# Shaping an antibody interface against a DUF3303 protein

Our target was a DUF3303 domain-containing protein from a Marinimicrobia bacterium. The site combined a helical surface, where charged residues flank a hydrophobic patch, with a neighbouring strand.

Here is the target sequence: MLFHITHTHSYQTCHGHDEAKKAKMVQAMESVDELGIKLIGMYVDPPGHKFYILMEADTMEQIVGFFDPLLELGDADVHPVMDFQAALAVLKKH

And here is the antibody Fv we started from: VH: EVQLVESGGGLVQPGRSLRLSCTASGFYLGQYWMDWVRQAPGKGLEWVAEIRNKANNYHTEYAESVKGRFTISRDDSKSIVYLQMNSLRTEDTALYYCTRMLVIVFFDYYVKIMNVWGKGTTVTVSS VL: DIQMTQSPSSVSASVGDRVTITCRASQSISDNLNWYQQKPGKAPKLLIYKTKYLRSGVPSRFSGSGSGTDFTLTISSLQPEDFASYFCQQYNSDPYTFGGGTKVEME

Predicted starting complex, target first:
């Protein structure tokens, strides 16, 4: 199942914890294998204080595990999404 | 399960060629930089080559000892990394590991980690 | 190329001993140094990245310190599973280079 995620970090957390933030990012990125997550893409909008993440996972528990080290740095908006062609195939049957 | 499986090793004569393959499973290869590291019998580790991801234009780097003789390449659609080894020498005799790199670069902050390793494939260059 | 001089090349130790392994770079590498463990017949695996950060699942008896040119891996109380070879590796500049390794073996 595909998930599109926007992680928005607060203005105050961007400045005060650069080294700690970087270490938590490494921890999250390292966790994908153990959690069974397949990372498809990760993109940053530095002026907007956002990460845009596309990943493949089976459960919300896997996604919560990925964001656990990042929770104090901001919020994650999680949206299940479909491949466009896969969505067209489902709509065709209805 | 994340896995790297090397193949294509063998016994060859000096001056001959060999092509190693590294098949990735359990992750999307296209997000990662990929490296080859070798270990001669009873010796330490030697970095051999690196190929970056598409976002970094598939940039390649080589150890001086193999530059001009070895070529690293990738086919992300097949989840395979290759090492073409030409003009092989006896000093190229080693166990060759394929590795996946985790790379995080923030200005002057660098983390580069070989966080997944295959079991290796043995290359023996002997008369 | 940055040369990594690792010492000692081997150490005989008993379970419970404190083991210290050092790595010296031929020029400053800031803190861009990793430590790998390798058991016989196995691929290396990462223990510590960026001098001092433990990889998830690595026991707290492992620690790393240093900066610039001088770096240390310490095992505070050696366990039976810690008998292995250890390699430092710099990634500050190409080519990445490894230390010669330290074999930790049972006394």

Numbering runs sequentially along each chain, and antibody residues are labelled heavy or light. Nothing here was measured; every structure and outcome is a prediction. Each design was made from, and compared with, the best so far, which we'll call the reference.

## 1. Heavy Leu102→Tyr

We begin with heavy Leu102→Tyr, whose predicted binding was far weaker than the starting antibody's. This CDR-H3 leucine had rested against target Met29 and Glu30. With tyrosine, the complex could not be modelled reliably, so we can only suspect that the ring was too bulky. Leucine stayed.

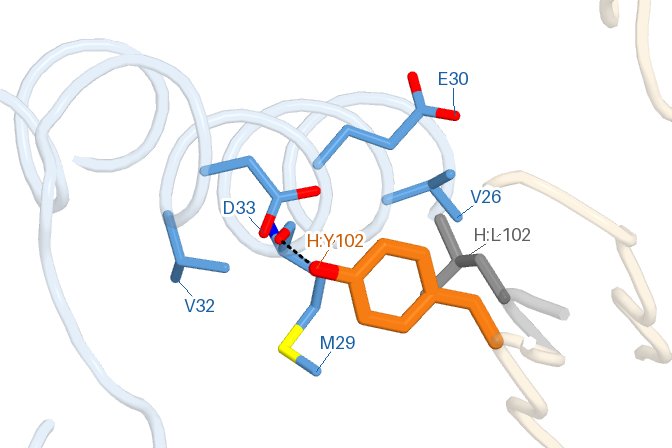
Heavy Leu102→Tyr near target Met29 and Glu30, with the old side chain gray, the new one orange and target residues blue. Dashes in these pictures mark polar contacts in a single prediction; some don't hold up in repeat predictions, and the text doesn't count them.

## 2. Heavy Tyr109→Phe + light Arg55→Lys

With heavy Tyr109→Phe + light Arg55→Lys, the predicted interaction was essentially unaffected. The phenylalanine kept tyrosine's contacts with target Glu19 and Lys22 and added Ala23. The lysine, though still positive, lost arginine's salt bridge to target Glu30, and heavy Asn115 lost its hydrogen bond there too. Gains and losses may have cancelled. Neither substitution was kept.

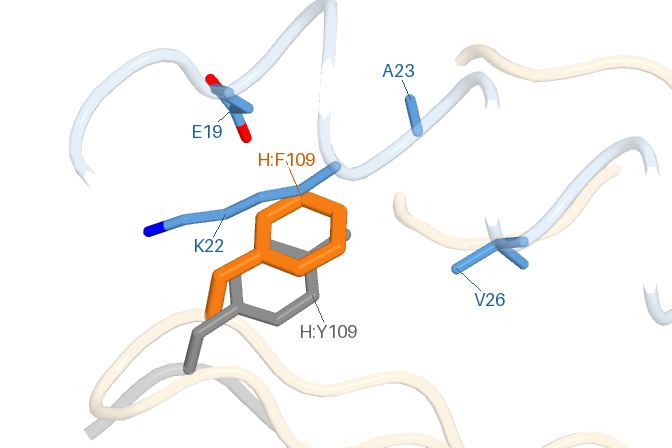
Heavy Tyr109→Phe beside target Glu19, Lys22 and Ala23.

## 3. Heavy Ile104→Leu + light Tyr53→Ala

Next came heavy Ile104→Leu + light Tyr53→Ala, which made no real difference to predicted complex formation. Leucine covered target Met25, Val26 and Met29, as isoleucine had. Alanine gave up tyrosine's hydrogen bond to target Glu19 and its contact with Ala23, while heavy Phe106 reached target Met25. That hydrogen bond looked dispensable, and the reference stood.

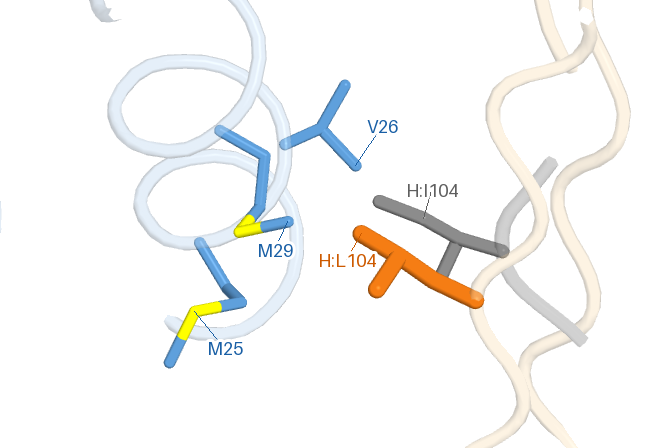
Heavy Ile104→Leu beside target Met25, Val26 and Met29.

## 4. Heavy Gln31→His + heavy Trp33→Ile

The heavy Gln31→His + heavy Trp33→Ile variant was predicted to bind far worse. In CDR-H1, the glutamine had lain against target Leu39 and Ile40, while the tryptophan had no stable target contact. Perhaps that large ring supported the antibody's own loops, but no trustworthy complex emerged, and we cannot separate the substitutions. Both were dropped.

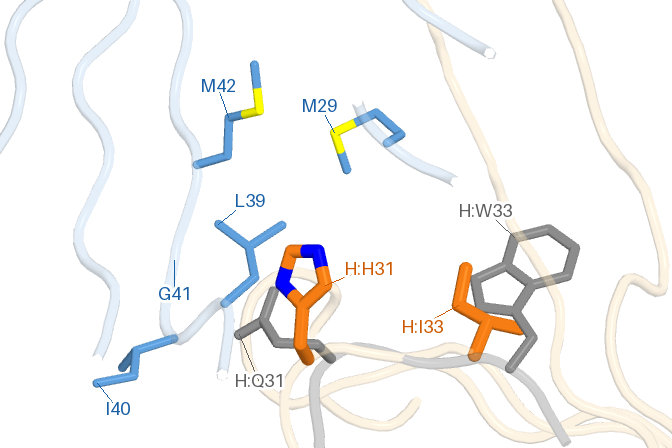
Heavy Gln31→His + heavy Trp33→Ile, with target Met29 and Leu39 through Met42.

## 5. Light Asp31→Ser + light Arg55→Lys

Here we consider light Asp31→Ser + light Arg55→Lys, whose predicted binding was on par with the reference's. Neither side chain at light position 31 engaged the target steadily. Target Glu30 again lost its salt bridge and its hydrogen bond from heavy Asn115. A new backbone hydrogen bond between light Ser56 and that glutamate may have compensated, along with heavy Phe106 meeting target Met25. Nothing carried forward.

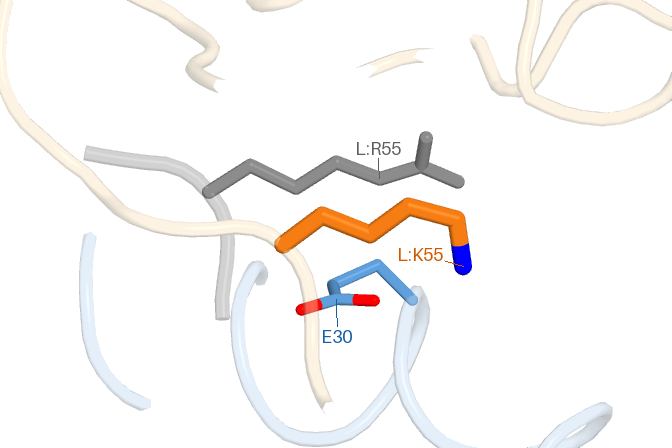
Light Arg55→Lys beside target Glu30.

## 6. Heavy Tyr109→Phe + light Tyr53→Phe

With heavy Tyr109→Phe + light Tyr53→Phe, the predicted interaction benefited. Both rings shed a hydroxyl. Heavy Phe109 added target Ala23 to its contacts with Glu19 and Lys22, and light Phe53 traded a hydrogen bond to target Glu19 for packing. Heavy Leu102 left target Glu30, but salt bridges appeared from heavy Asp108 to target Lys22 and from light Lys52 to target Glu19.

Perhaps the less polar rings let the surrounding charges pair more favorably. The substitutions share the credit, and this became the reference.

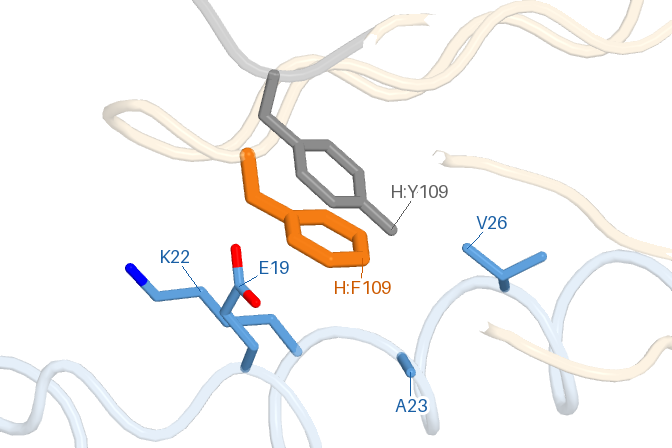
Heavy Tyr109→Phe with target Glu19, Lys22, Ala23 and Val26.

## 7. Heavy Ile104→Val

For heavy Ile104→Val, the predicted consequence for complex formation was negligible. The smaller valine held target Val26 but lost Met25 and Met29. Meanwhile, heavy Phe106 reached target Phe51, and light Tyr49 hydrogen-bonded to the backbone of target Ala23, possibly making up the difference. The reference was unchanged.

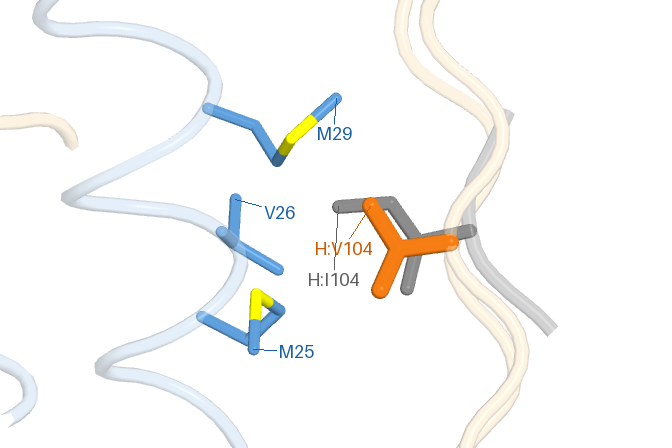
Heavy Ile104→Val near target Met25, Val26 and Met29.

## 8. Heavy Ile104→Val + heavy Phe109→Ser

The heavy Ile104→Val + heavy Phe109→Ser variant was expected to bind better. Valine touched target Val26 and Met29, leaving Met25 to heavy Phe106. Serine replaced the ring's packing with a hydrogen bond to target Lys22. Target Glu19 lost its salt bridge with light Lys52, but also escaped the nearby negative charge of light Asp31.

Since valine alone had been neutral, serine probably made the difference, at least in valine's company. A small polar residue plausibly suited this charged end of the site. Both substitutions entered the reference.

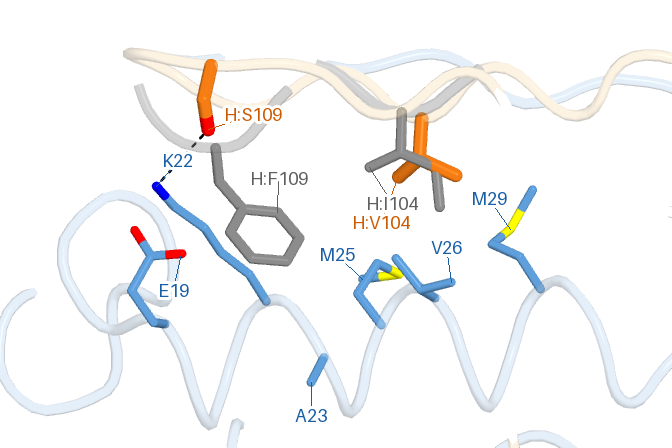
Heavy Ile104→Val + heavy Phe109→Ser, with target Glu19, Lys22, Val26 and Met29.

## 9. Heavy Leu102→Ser + heavy Ile113→Leu

Now take heavy Leu102→Ser + heavy Ile113→Leu, whose computed binding was far weaker than the reference's. Heavy position 113 still touched target Glu30, but serine gave up leucine's contact with target Met29 and merely grazed Glu30. Heavy Tyr28 also lost target Lys38 and Glu56, and light Asp31 again approached the like-charged target Glu19. Uncovering the hydrophobic methionine is a plausible cause, though it was not isolated. The pair was discarded.

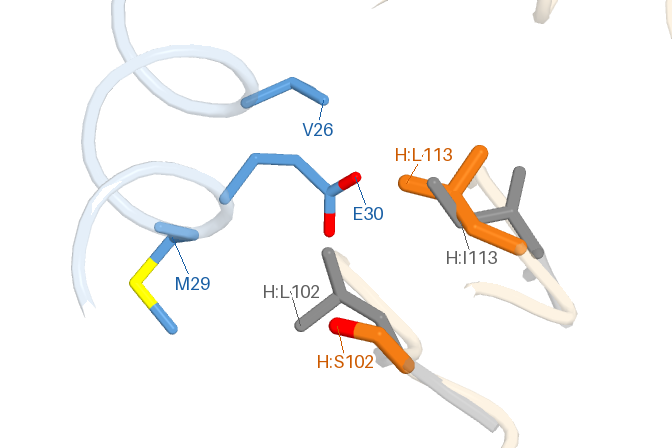
Heavy Leu102→Ser + heavy Ile113→Leu, with target Val26, Met29 and Glu30.

## 10. Heavy Gln31→Phe

With heavy Gln31→Phe, the modelled interaction improved. In the reference, glutamine had touched only target Leu39. Phenylalanine kept that contact and added target Met29, Gly41 and Met42, spanning helix and strand. A hydrophobic ring apparently suited this nonpolar surface well enough to outweigh heavy Tyr28 losing its contacts with target Lys38 and Glu56. This became the reference.

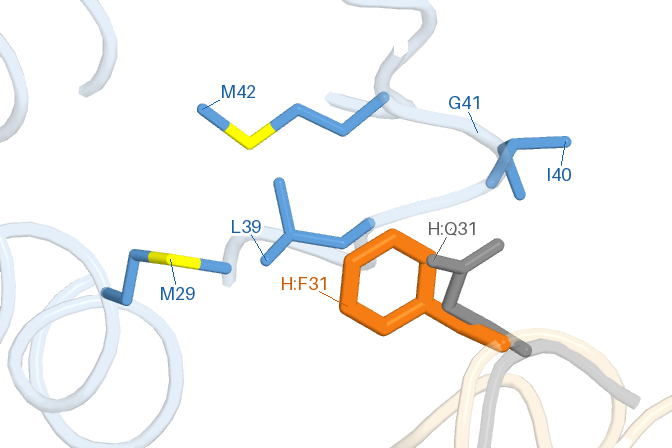
Heavy Gln31→Phe among target Met29, Leu39, Gly41 and Met42.

## 11. Heavy Gly26→Gln + light Phe53→Tyr

Heavy Gly26→Gln + light Phe53→Tyr brought no appreciable change in predicted complex formation. Glutamine, like glycine, only brushed target Lys38. The restored tyrosine kept the ring's contacts with target Glu19 and Ala23 and regained its hydrogen bond to Glu19. Such a bond may earn little when water can satisfy the same groups. The reference stayed.

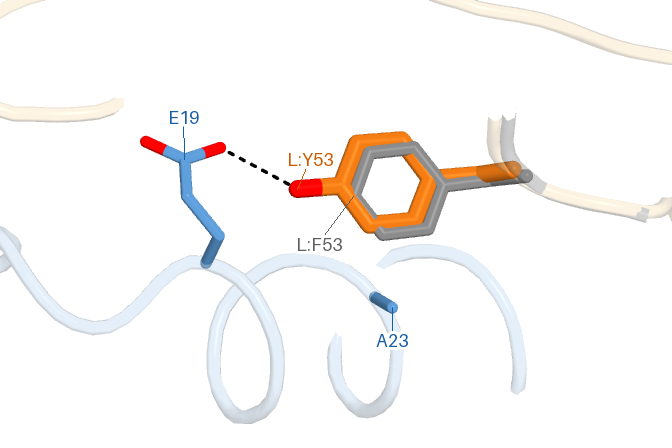
Light Phe53→Tyr beside target Glu19 and Ala23.

## 12. Heavy Asp108→Thr + light Ser56→Asp

The heavy Asp108→Thr + light Ser56→Asp variant was predicted to bind about equally well. Neutral threonine gave up the salt bridge to target Lys22, while the new light-chain aspartate just reached target Gln27, where serine had made no lasting contact. That salt bridge therefore seemed inessential. Neither substitution was retained.

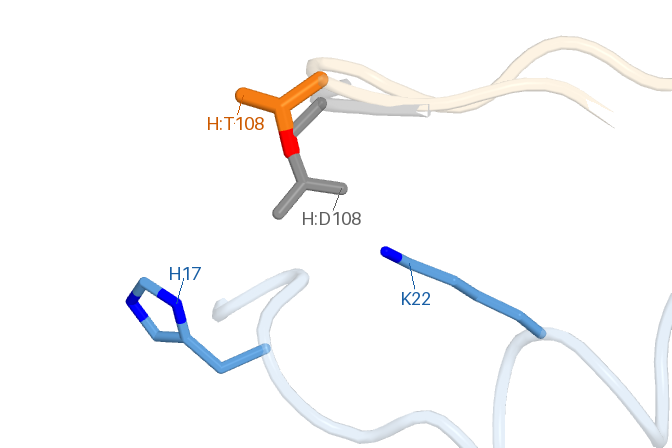
Heavy Asp108→Thr near target His17 and Lys22.

## 13. Heavy Tyr28→Val

We turn to heavy Tyr28→Val, whose predicted binding roughly matched the reference's. Tyrosine had leaned on target Ile40, and valine leaned on target Lys38 instead. One strand contact apparently served as well as the other, and tyrosine remained.

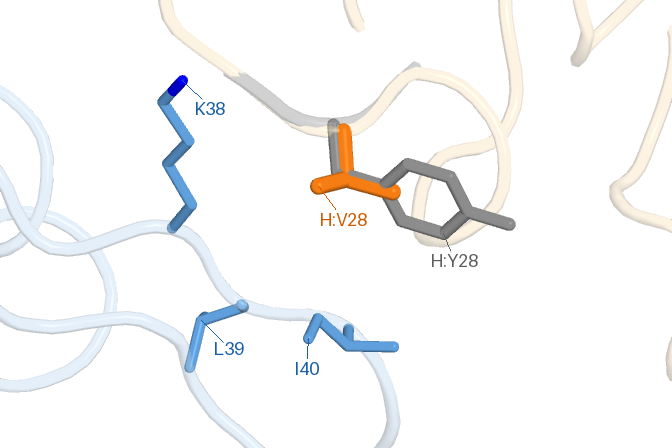
Heavy Tyr28→Val alongside target Lys38, Leu39 and Ile40.

## 14. Heavy Tyr32→Leu + light Arg55→Asn

With heavy Tyr32→Leu + light Arg55→Asn, the predicted interaction suffered badly. The tyrosine had only skimmed target Val32 and Leu39, whereas the arginine had lain against target Glu30 in a salt bridge. Unlike the lysine tolerated earlier, asparagine removed the positive charge. That may have mattered, or the tyrosine may have braced its loop; without a dependable model of the complex, we cannot tell. Both were dropped.

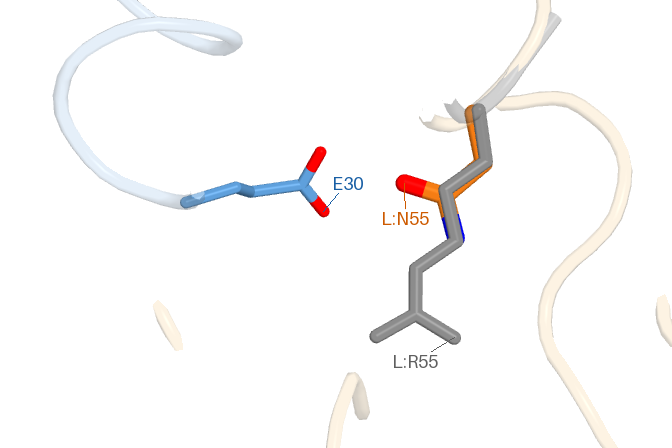
Light Arg55→Asn near target Glu30.

## 15. Heavy Arg100→Asn + light Phe53→Ile

For heavy Arg100→Asn + light Phe53→Ile, the predicted effect on complex formation was a loss. The short, neutral asparagine lost arginine's salt bridge to target Asp33. Isoleucine left target Glu19 and scarcely reached Ala23, and heavy Asn115 lost its hydrogen bond to target Glu30. Because an earlier design had tolerated alanine at light position 53, the missing arginine is the likelier cause. The reference held.

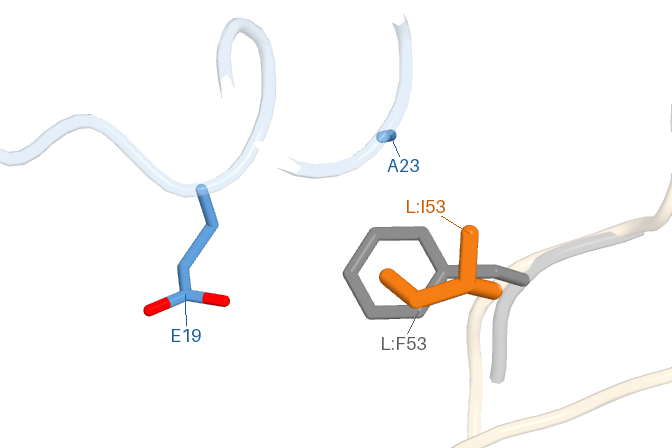
Light Phe53→Ile with target Glu19 and Ala23.

## 16. Heavy Arg100→His + light Tyr49→Trp

The heavy Arg100→His + light Tyr49→Trp variant was expected to bind far worse. Histidine, shorter and mostly uncharged, lost the salt bridge to target Asp33. Tryptophan kept target Val26 and added Ala23, and CDR-H3 gained some packing, yet target Glu30 lost its hydrogen bond from heavy Asn115 and its packing with light Arg55. Extra packing seemingly could not replace these interactions, though tryptophan's bulk may also have hurt. Neither was kept.

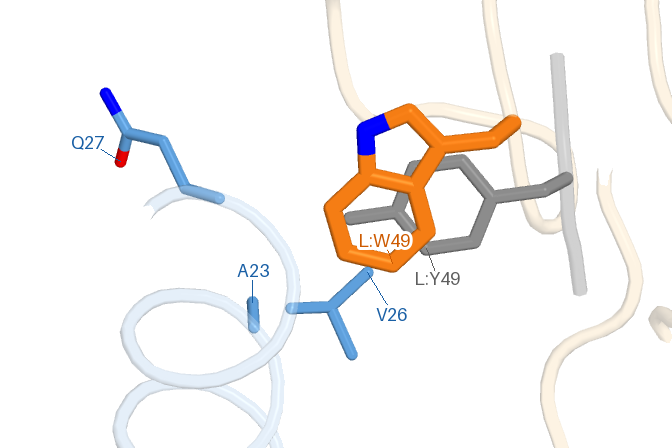
Light Tyr49→Trp beside target Ala23, Val26 and Gln27.

## 17. Heavy Val116→Leu + light Tyr49→Phe

Consider heavy Val116→Leu + light Tyr49→Phe, whose computed binding was about level with the reference's. Leucine lost valine's marginal contact with target Asp33. Phenylalanine kept target Val26 and added Ala23, while heavy Phe31 picked up target Ile40. The framework tyrosine's hydroxyl appeared unnecessary, and the reference stood.

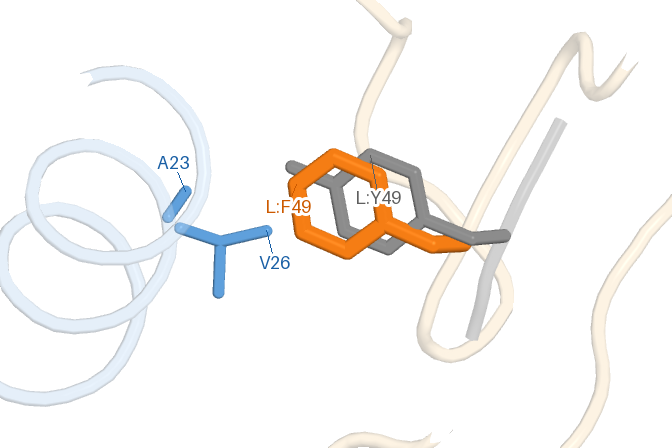
Light Tyr49→Phe near target Ala23 and Val26.

## What this target wants from a binder

The best overall was design 10, predicted to bind far better than the start, with a confidently modelled interface. It carried heavy Gln31→Phe + heavy Ile104→Val + heavy Tyr109→Ser + light Tyr53→Phe.

Here is its sequence: VH: EVQLVESGGGLVQPGRSLRLSCTASGFYLGFYWMDWVRQAPGKGLEWVAEIRNKANNYHTEYAESVKGRFTISRDDSKSIVYLQMNSLRTEDTALYYCTRMLVVVFFDSYVKIMNVWGKGTTVTVSS VL: DIQMTQSPSSVSASVGDRVTITCRASQSISDNLNWYQQKPGKAPKLLIYKTKFLRSGVPSRFSGSGSGTDFTLTISSLQPEDFASYFCQQYNSDPYTFGGGTKVEME

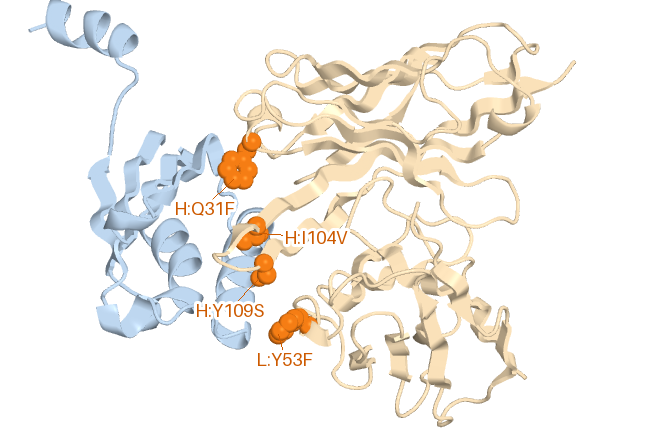
The whole final complex, with the target pale blue, the antibody pale orange and side chains that differ from the start as orange spheres.

So what should we take away? The predictions favor hydrophobic cover over target Val26 and Met29. That means phenylalanine at heavy 31, reaching across to the strand, leucine at heavy 102, an aliphatic residue at heavy 104, and tyrosine or phenylalanine at light 49.

Around that patch, they favor positive partners for the target's acids: heavy Arg100 for Asp33 and light Arg55 for Glu30, although lysine was tolerated at the latter position. Near target Glu19 and Lys22, they favor a small hydrogen-bonding serine at heavy 109, with either phenylalanine or tyrosine at light 53. Heavy positions 28 and 108 appear more forgiving.

They argue against making heavy 102 much larger or small and polar, and against removing the charge at heavy 100 or light 55. Replacing heavy Tyr32 or Trp33 also deserves caution, however little they touch the target. Of these warnings, only the one against tyrosine at heavy 102 rests on a single substitution; the rest are inferred from pairs.